# Side-chain swaps in a minibinder against an Odoribacter S1 motif protein

The target is an S1 motif domain-containing protein from Odoribacter, possibly just one domain of it.

Target sequence: MKGFEICINDAAPIVAMTDSLVTLIISVGYADGDDMHIGGMDSKSNHLIWMNKKMSLGDKIKVRVREIDIASPLHMRYPSDREEMKKEYYKLKKKLEEEGKL

Starting binder sequence: MRVEIDPDGEITVEIDDDDTAAFVAALRDGDPVVVDEAHRDGDRVVIEARRLDGSDLTDDELLEFLADLELPELELRADELLPFRLR

Here is the predicted structure of the unmutated complex.
Amino acid sequence: MKGFEICINDAAPIVAMTDSLVTLIISVGYADGDDMHIGGMDSKSNHLIWMNKKMSLGDKIKVRVREIDIASPLHMRYPSDREEMKKEYYKLKKKLEEEGKL
Amino acid sequence: MRVEIDPDGEITVEIDDDDTAAFVAALRDGDPVVVDEAHRDGDRVVIEARRLDGSDLTDDELLEFLADLELPELELRADELLPFRLR
């Protein structure tokens, strides 16, 4: 099954793979500081977390899609409300359309 | 932040400054989708999502993609309610 192979600063790779969604998020310059999130969702609507890491200037992350047999161990798995997430997105989209911002 | 995607599809992200930026990569049912940079354009946050091969997403595919993500760095605040759009 396809997944992400993620190497941070040439460290041993983290292999993220699930039957629904795998997500890598890297952010810089936000008020809460710089973060990397390796996570996802399984087909039972659980949120999956392989890693949350504070990032530093000079960090280098390499990402490759490949066929994965065994994913790295999860740090956390917890239930999600996917319908509530969609409702929040649609509500925001509609608000932006009414304001002429879309 | 500096993002490079080579012809083989390998993605390199380097944190080389502290300017506000975000990068998202996702793999949905074996289909890799990339937001290569989210950035502010005036009073908007622009999110450009495409497949790793560069092809566009439909509006429905984009909606499902965004609905599945946890994007704390891109969470829409009341005072920053900005559009998402496909380019």

All structures and outcomes here are computed, not measured, and real binding may differ.

## Ile15Leu and Phe84Leu

With Ile15Leu in the binder's second strand and Phe84Leu in a loop, computed binding goes down sharply against the template, the best design so far and here the starting binder. In the template, Ile15 rests on the target's Val28 and Asp59 and makes backbone hydrogen bonds with Gly58 and Asp59, while Phe84 grazes Tyr89 and Leu92. The variant cannot be placed reliably. Leucine favors strands less than isoleucine does, which may matter, but either swap could be responsible.

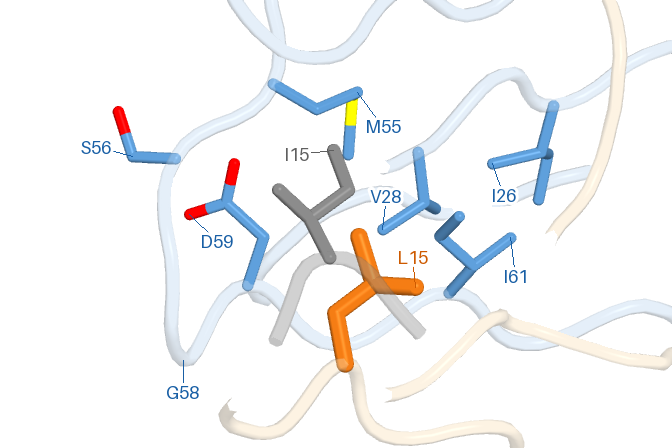
Ile15Leu near the target's Val28, Gly58 and Asp59, with the old side chain gray, the new one orange and target residues blue. Here and below, any dashes link polar atoms that lie close in one sampled model; the text goes by what most predictions agree on, which may be fewer bonds.

## Phe23Asp and Glu73Lys

Combining Phe23Asp in the third strand with Glu73Lys in the second helix gives a far poorer predicted binder. Phe23 pairs through its backbone with the target's Ile26, and Glu73 only brushes Ile25. No dependable binding position survives. Aspartate is a poor strand former and lysine reverses a charge, so both are plausible causes.

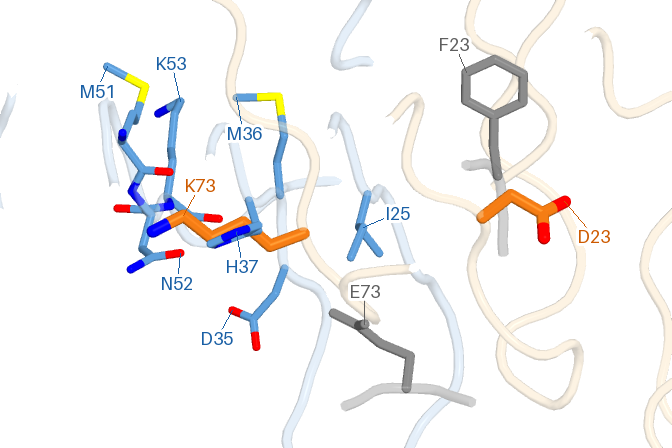
Phe23Asp and Glu73Lys overlaid on the template's pose, near the target's Ile25, Asp35 and His37.

## Val24Asn

Predicted affinity falls steeply with Val24Asn, in the third strand. Valine sits against the target's Ile25, whereas the asparagine variant finds no convincing fit. A polar amide probably suits this hydrophobic neighbor badly, and it may also unsettle the strand.

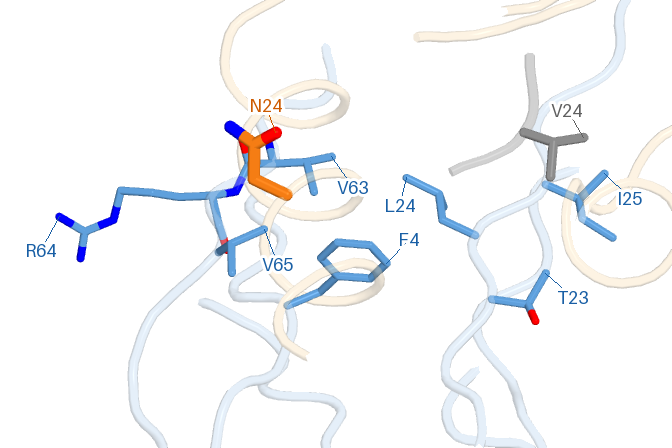
Val24Asn overlaid on the template's pose, beside the target's Thr23, Leu24 and Ile25.

## Glu73Ser

Glu73Ser on its own comes out far behind in the prediction, with the binder's placement left uncertain. The glutamate's faint contact with the target's Ile25 does not explain so large a loss. Since the lysine variant also fared badly, the glutamate's charge may matter.

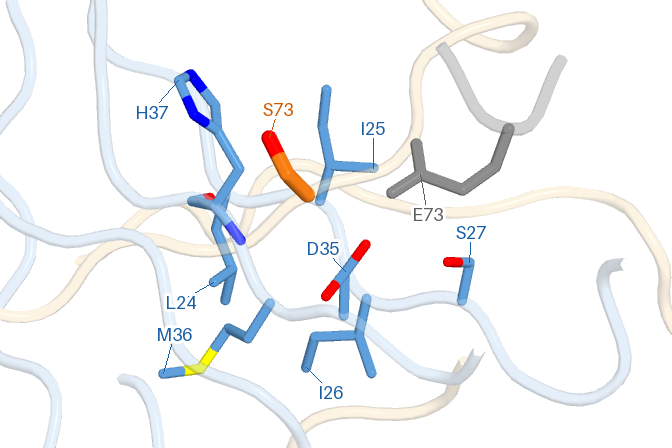
Glu73Ser overlaid on the template's pose, near the target's Ile25, Asp35 and His37.

## Thr12Ser and Thr20Ile

The variant with Thr12Ser in the second strand and Thr20Ile in a loop is expected to be a much weaker binder. Thr12 leans on the target's Lys60, while Thr20 hydrogen-bonds to the backbone of Gly29 and touches Tyr30. One swap removes a methyl group and the other a hydroxyl. Either loss could be why the complex no longer takes a definite shape.

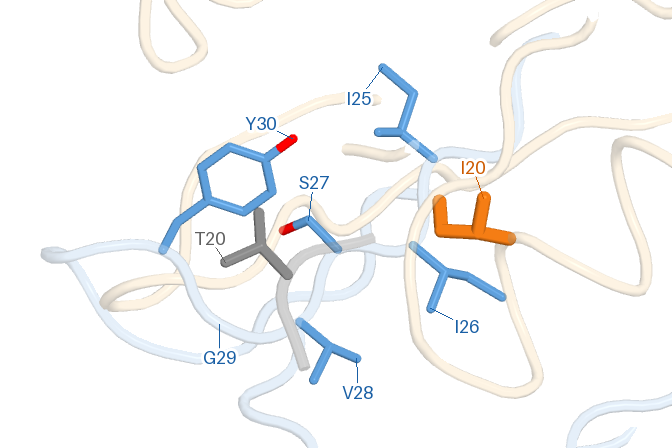
Thr20Ile overlaid on the template's pose, next to the target's Gly29 and Tyr30.

## Ile15Val and Glu73Ser

Computed binding goes down heavily when Ile15Val accompanies Glu73Ser, and no trustworthy pose emerges. Valine keeps the branching that suits a strand but offers less surface to the target's Val28 and Asp59. Glu73Ser already causes a comparable loss alone, so the valine cannot be judged.

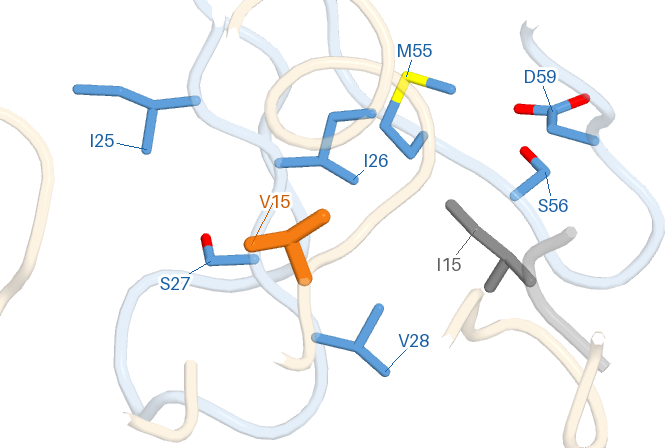
Ile15Val overlaid on the template's pose, near the target's Ile26, Val28 and Asp59.

## Ala22Leu and Leu76Asp

Ala22Leu in the third strand, with Leu76Asp in the second helix, leaves predicted affinity about level, and the template stays. Leu22 meets the target's Ser27 as alanine did. Leu76 had no lasting partner, whereas Asp76 approaches the like charge of the target's Asp32. Elsewhere, the binder's Val13 gains contact with Ile61 and its Arg77 with Tyr30, perhaps offsetting that repulsion.

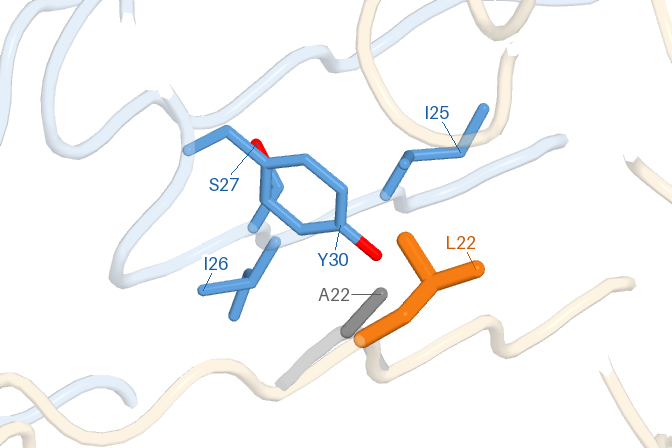
Ala22Leu beside the target's Ile25, Ser27 and Tyr30.

## Val24Leu and Leu63Met

Val24Leu, paired with Leu63Met in the first helix, makes a much poorer predicted binder. In the template, Val24 lies against the target's Ile25 and Leu63 against Tyr89 and Tyr90, but the variant has no well-defined pose. Both swaps stay hydrophobic, which points toward shape. Leucine may crowd Ile25, although the methionine cannot be ruled out.

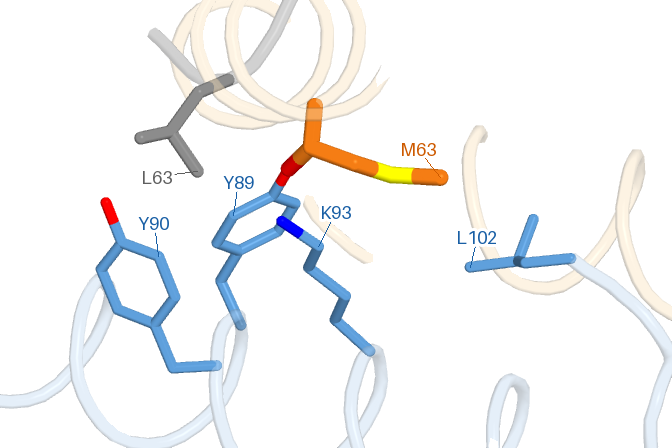
Leu63Met near the target's Tyr89, Tyr90, Lys93 and Leu102.

## Ala26Ile

Ala26Ile, in the third strand, comes out roughly even in the prediction and is not kept. Like alanine, isoleucine only skims the target's Phe4, Val22 and Thr23, and the light touch on Leu21 disappears. As the binder shifts, its Ile11 and Val13 settle against the target's Val63 and Ile61, while its Leu27 leaves Val65. The extra bulk seems to be tolerated without finding a pocket.

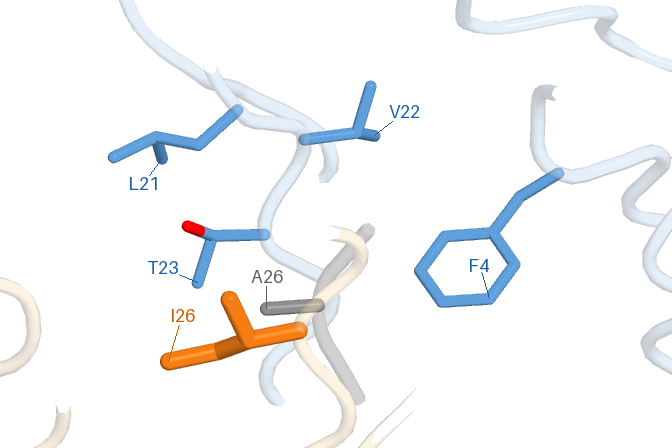
Ala26Ile near the target's Phe4, Leu21, Val22 and Thr23.

## Leu63Ile and Pro72Gln

Computed binding holds about steady with Leu63Ile and, in the second helix, Pro72Gln, so the template is unchanged. Ile63 gives up leucine's contacts with the target's Tyr89 and Tyr90, and neither residue at 72 has a stable partner. The binder's Ile11, Val13 and Leu74 pick up the target's Val63, Ile61 and Leu92, respectively. The tyrosine contacts therefore look replaceable.

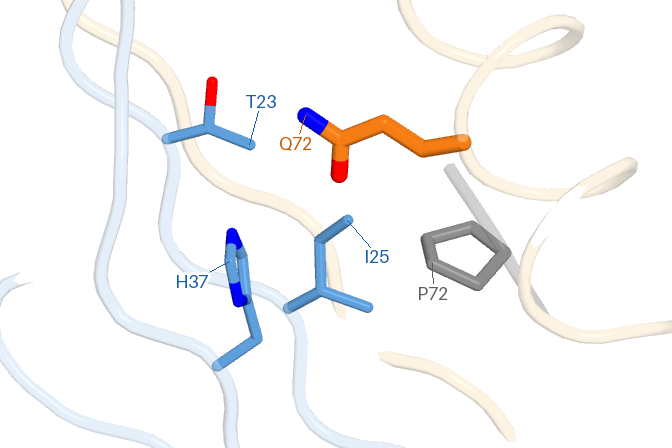
Pro72Gln, with the template overlaid on the new pose, near the target's Thr23, Ile25 and His37.

## Asp19Arg and Leu86Arg

The loop swaps Asp19Arg and Leu86Arg give a better predicted binder, which becomes the template. Residue 19 just grazes the target's Val28 and Gly29 before and after, and residue 86 has no regular contact either way. The pose moves, bringing the binder's Ile11, Val13 and Arg77 onto the target's Val63, Ile61 and Tyr30. Similar contacts arose earlier without benefit, so they hardly explain the gain. Reducing the binder's strong negative charge may help, but neither arginine can be credited separately.

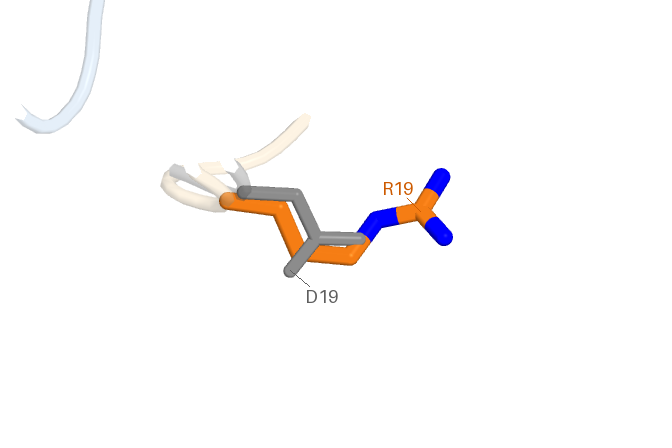
Asp19Arg, with no target residue close enough to be drawn.

## Val24Ala

Predicted affinity rises with Val24Ala, and the swap joins both arginines in the template. Where valine pressed on the target's Ile25, alanine only brushes Leu24 and Ile25. The binder's Pro72 now reaches the target's His47, and its Glu73 lies against His37 and hydrogen-bonds to it, though its Arg77 leaves Tyr30. A smaller side chain probably lets the second helix settle closer, consistent with the losses in the asparagine and leucine variants.

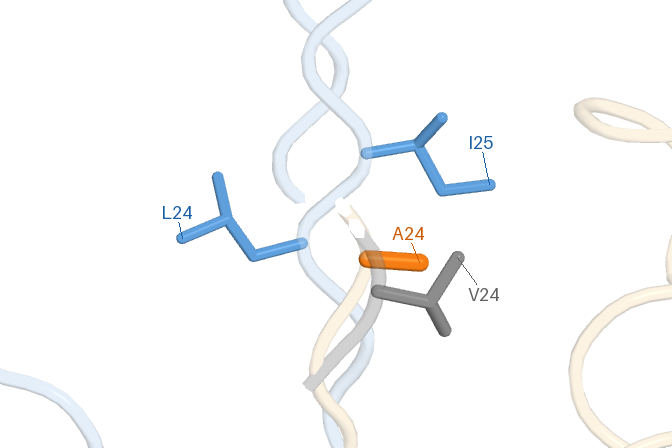
Val24Ala beside the target's Leu24 and Ile25.

## Arg77Ile

Arg77Ile, in the second helix, falls far behind in the prediction. Arginine lightly touches the target's Ile25 and Ser27, while isoleucine holds no contact. The binder shifts, and its Pro72 and Glu73 lose the target's His47 and His37, hydrogen bond included. A branched residue less suited to helices may disturb this whole segment.

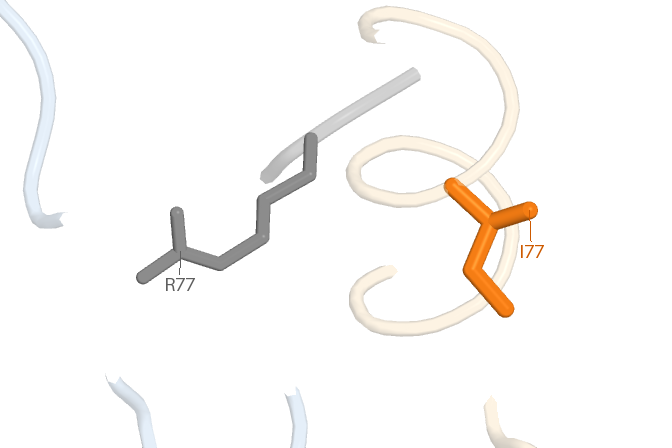
Arg77Ile, with the template overlaid on the new pose and no target residue near enough to draw.

## Ala21Asp and Glu75Pro

With Ala21Asp in the third strand and Glu75Pro in the second helix, the design is expected to be a far weaker binder. Asp21 loses alanine's backbone hydrogen bond to the target's Val28, and residue 75 has no settled contact in either form. In the shifted pose, the binder's Leu27 leaves Lys2, its Leu63 leaves Lys93, and its Asp29 stops pairing with Ser20. Aspartate could weaken the strand, or proline the helix.

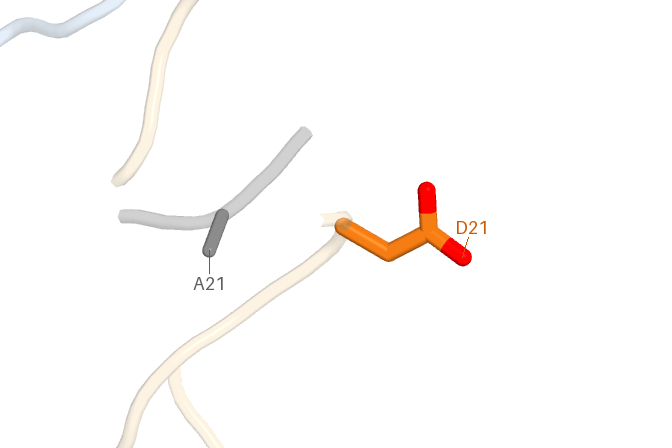
Ala21Asp, with the template overlaid on the new pose and no target residue within drawing range.

## Glu70Ile

Computed binding goes down with Glu70Ile, in the first helix. The glutamate sits near the like-charged Glu88 of the target, and isoleucine removes that apparent repulsion without gaining a partner. The contacts do not account for the decline, though an exposed hydrophobic side chain may be a cost.

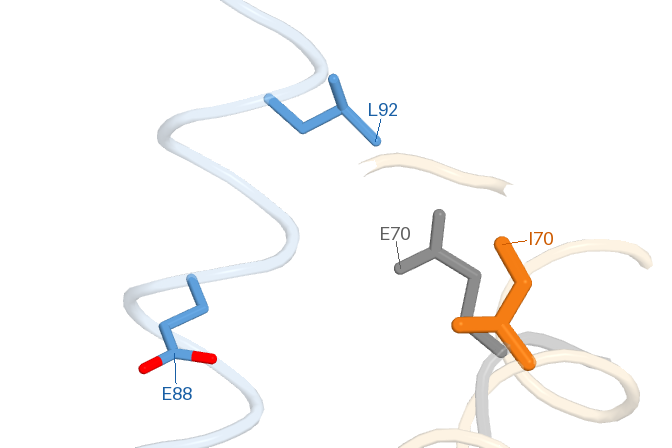
Glu70Ile near the target's Glu88 and Leu92.

## Ala67Asp and Glu75Pro

Predicted affinity falls a long way when Ala67Asp, in the first helix, is combined with Glu75Pro. Residue 67 trades contact with the target's Tyr89 for a salt bridge to Arg82, and Pro75 newly touches Tyr30. Meanwhile, the binder's Ile11, Val13 and Pro72 come away from Val63, Ile61 and His47. The new contacts apparently cannot make up for this, and either swap could strain its helix.

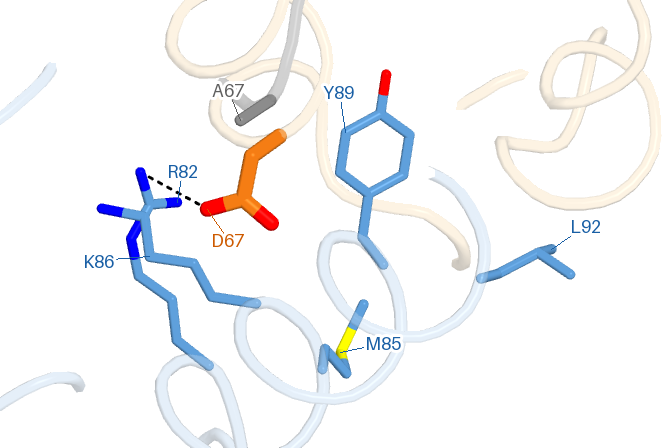
Ala67Asp near the target's Arg82, Met85 and Tyr89.

## Ala21Asp

Ala21Asp alone is a much poorer predicted binder. Its backbone bond to the target's Val28 survives, but the pose shifts: the binder's Ala25 leaves Phe4, its Asp29 loses the backbone bond to Ser20, and its Pro72 leaves His47. A charge beside hydrophobic Val28 probably misaligns the strand. This swap could also account for the earlier loss alongside Glu75Pro.

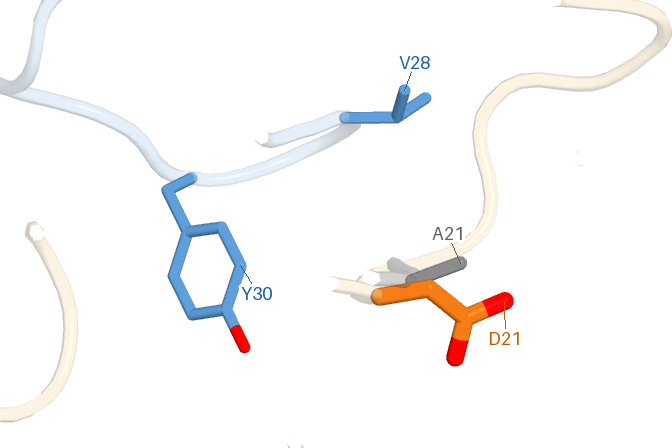
Ala21Asp beside the target's Val28 and Tyr30.

## The resulting design

The best design carries Asp19Arg, Val24Ala and Leu86Arg. It comes out ahead of the starting binder in the prediction, with a confidently modelled interface.

Final binder sequence: MRVEIDPDGEITVEIDDDRTAAFAAALRDGDPVVVDEAHRDGDRVVIEARRLDGSDLTDDELLEFLADLELPELELRADELLPFRRR

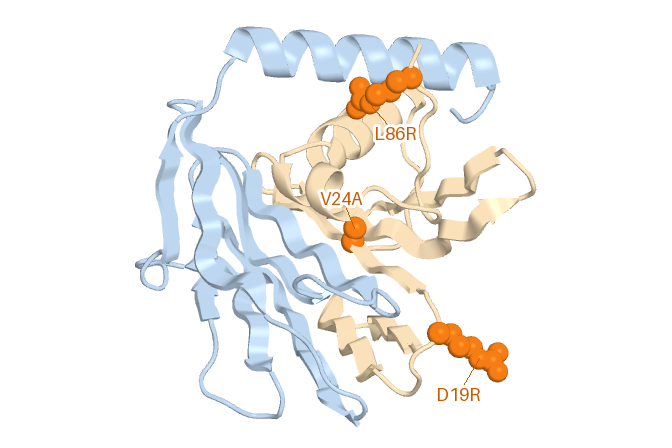
The whole final complex, with the target pale blue, the binder pale orange and the changed side chains as orange spheres.

## What the target wants

The predictions favor a binder that pairs backbone to backbone along two target strands. Binder residues 11, 13 and 15 bond with the target's Gly58 to Val63 stretch, while 21, 23, 25, 27 and 29 run along Val28 back to Ser20. Hydrophobic side chains suit these strands: Ile11 against Val63, Val13 against Ile26 and Ile61, Ile15 against Val28, and Ala25 and Leu27 against Phe4.

Alanine is preferred at binder position 24, facing the target's Ile25, and over aspartate at 21. The second helix does best with Glu73, which hydrogen-bonds to the target's His37, and with Arg77 retained. The binder's Leu63, Ala67 and Phe84 add nonpolar contact with the target's helix around Tyr89, Leu92 and Lys93. Arginines at 19 and 86 are favored as a pair.

The predictions argue against aspartate at 21, asparagine and possibly leucine at 24, serine at 73, and isoleucine at 70 or 77. Proline at 75 is suspect, though never tried alone. Extra bulk at 22 or 26 shows no computed benefit, and a new salt bridge or a relieved repulsion is no guarantee of higher predicted affinity.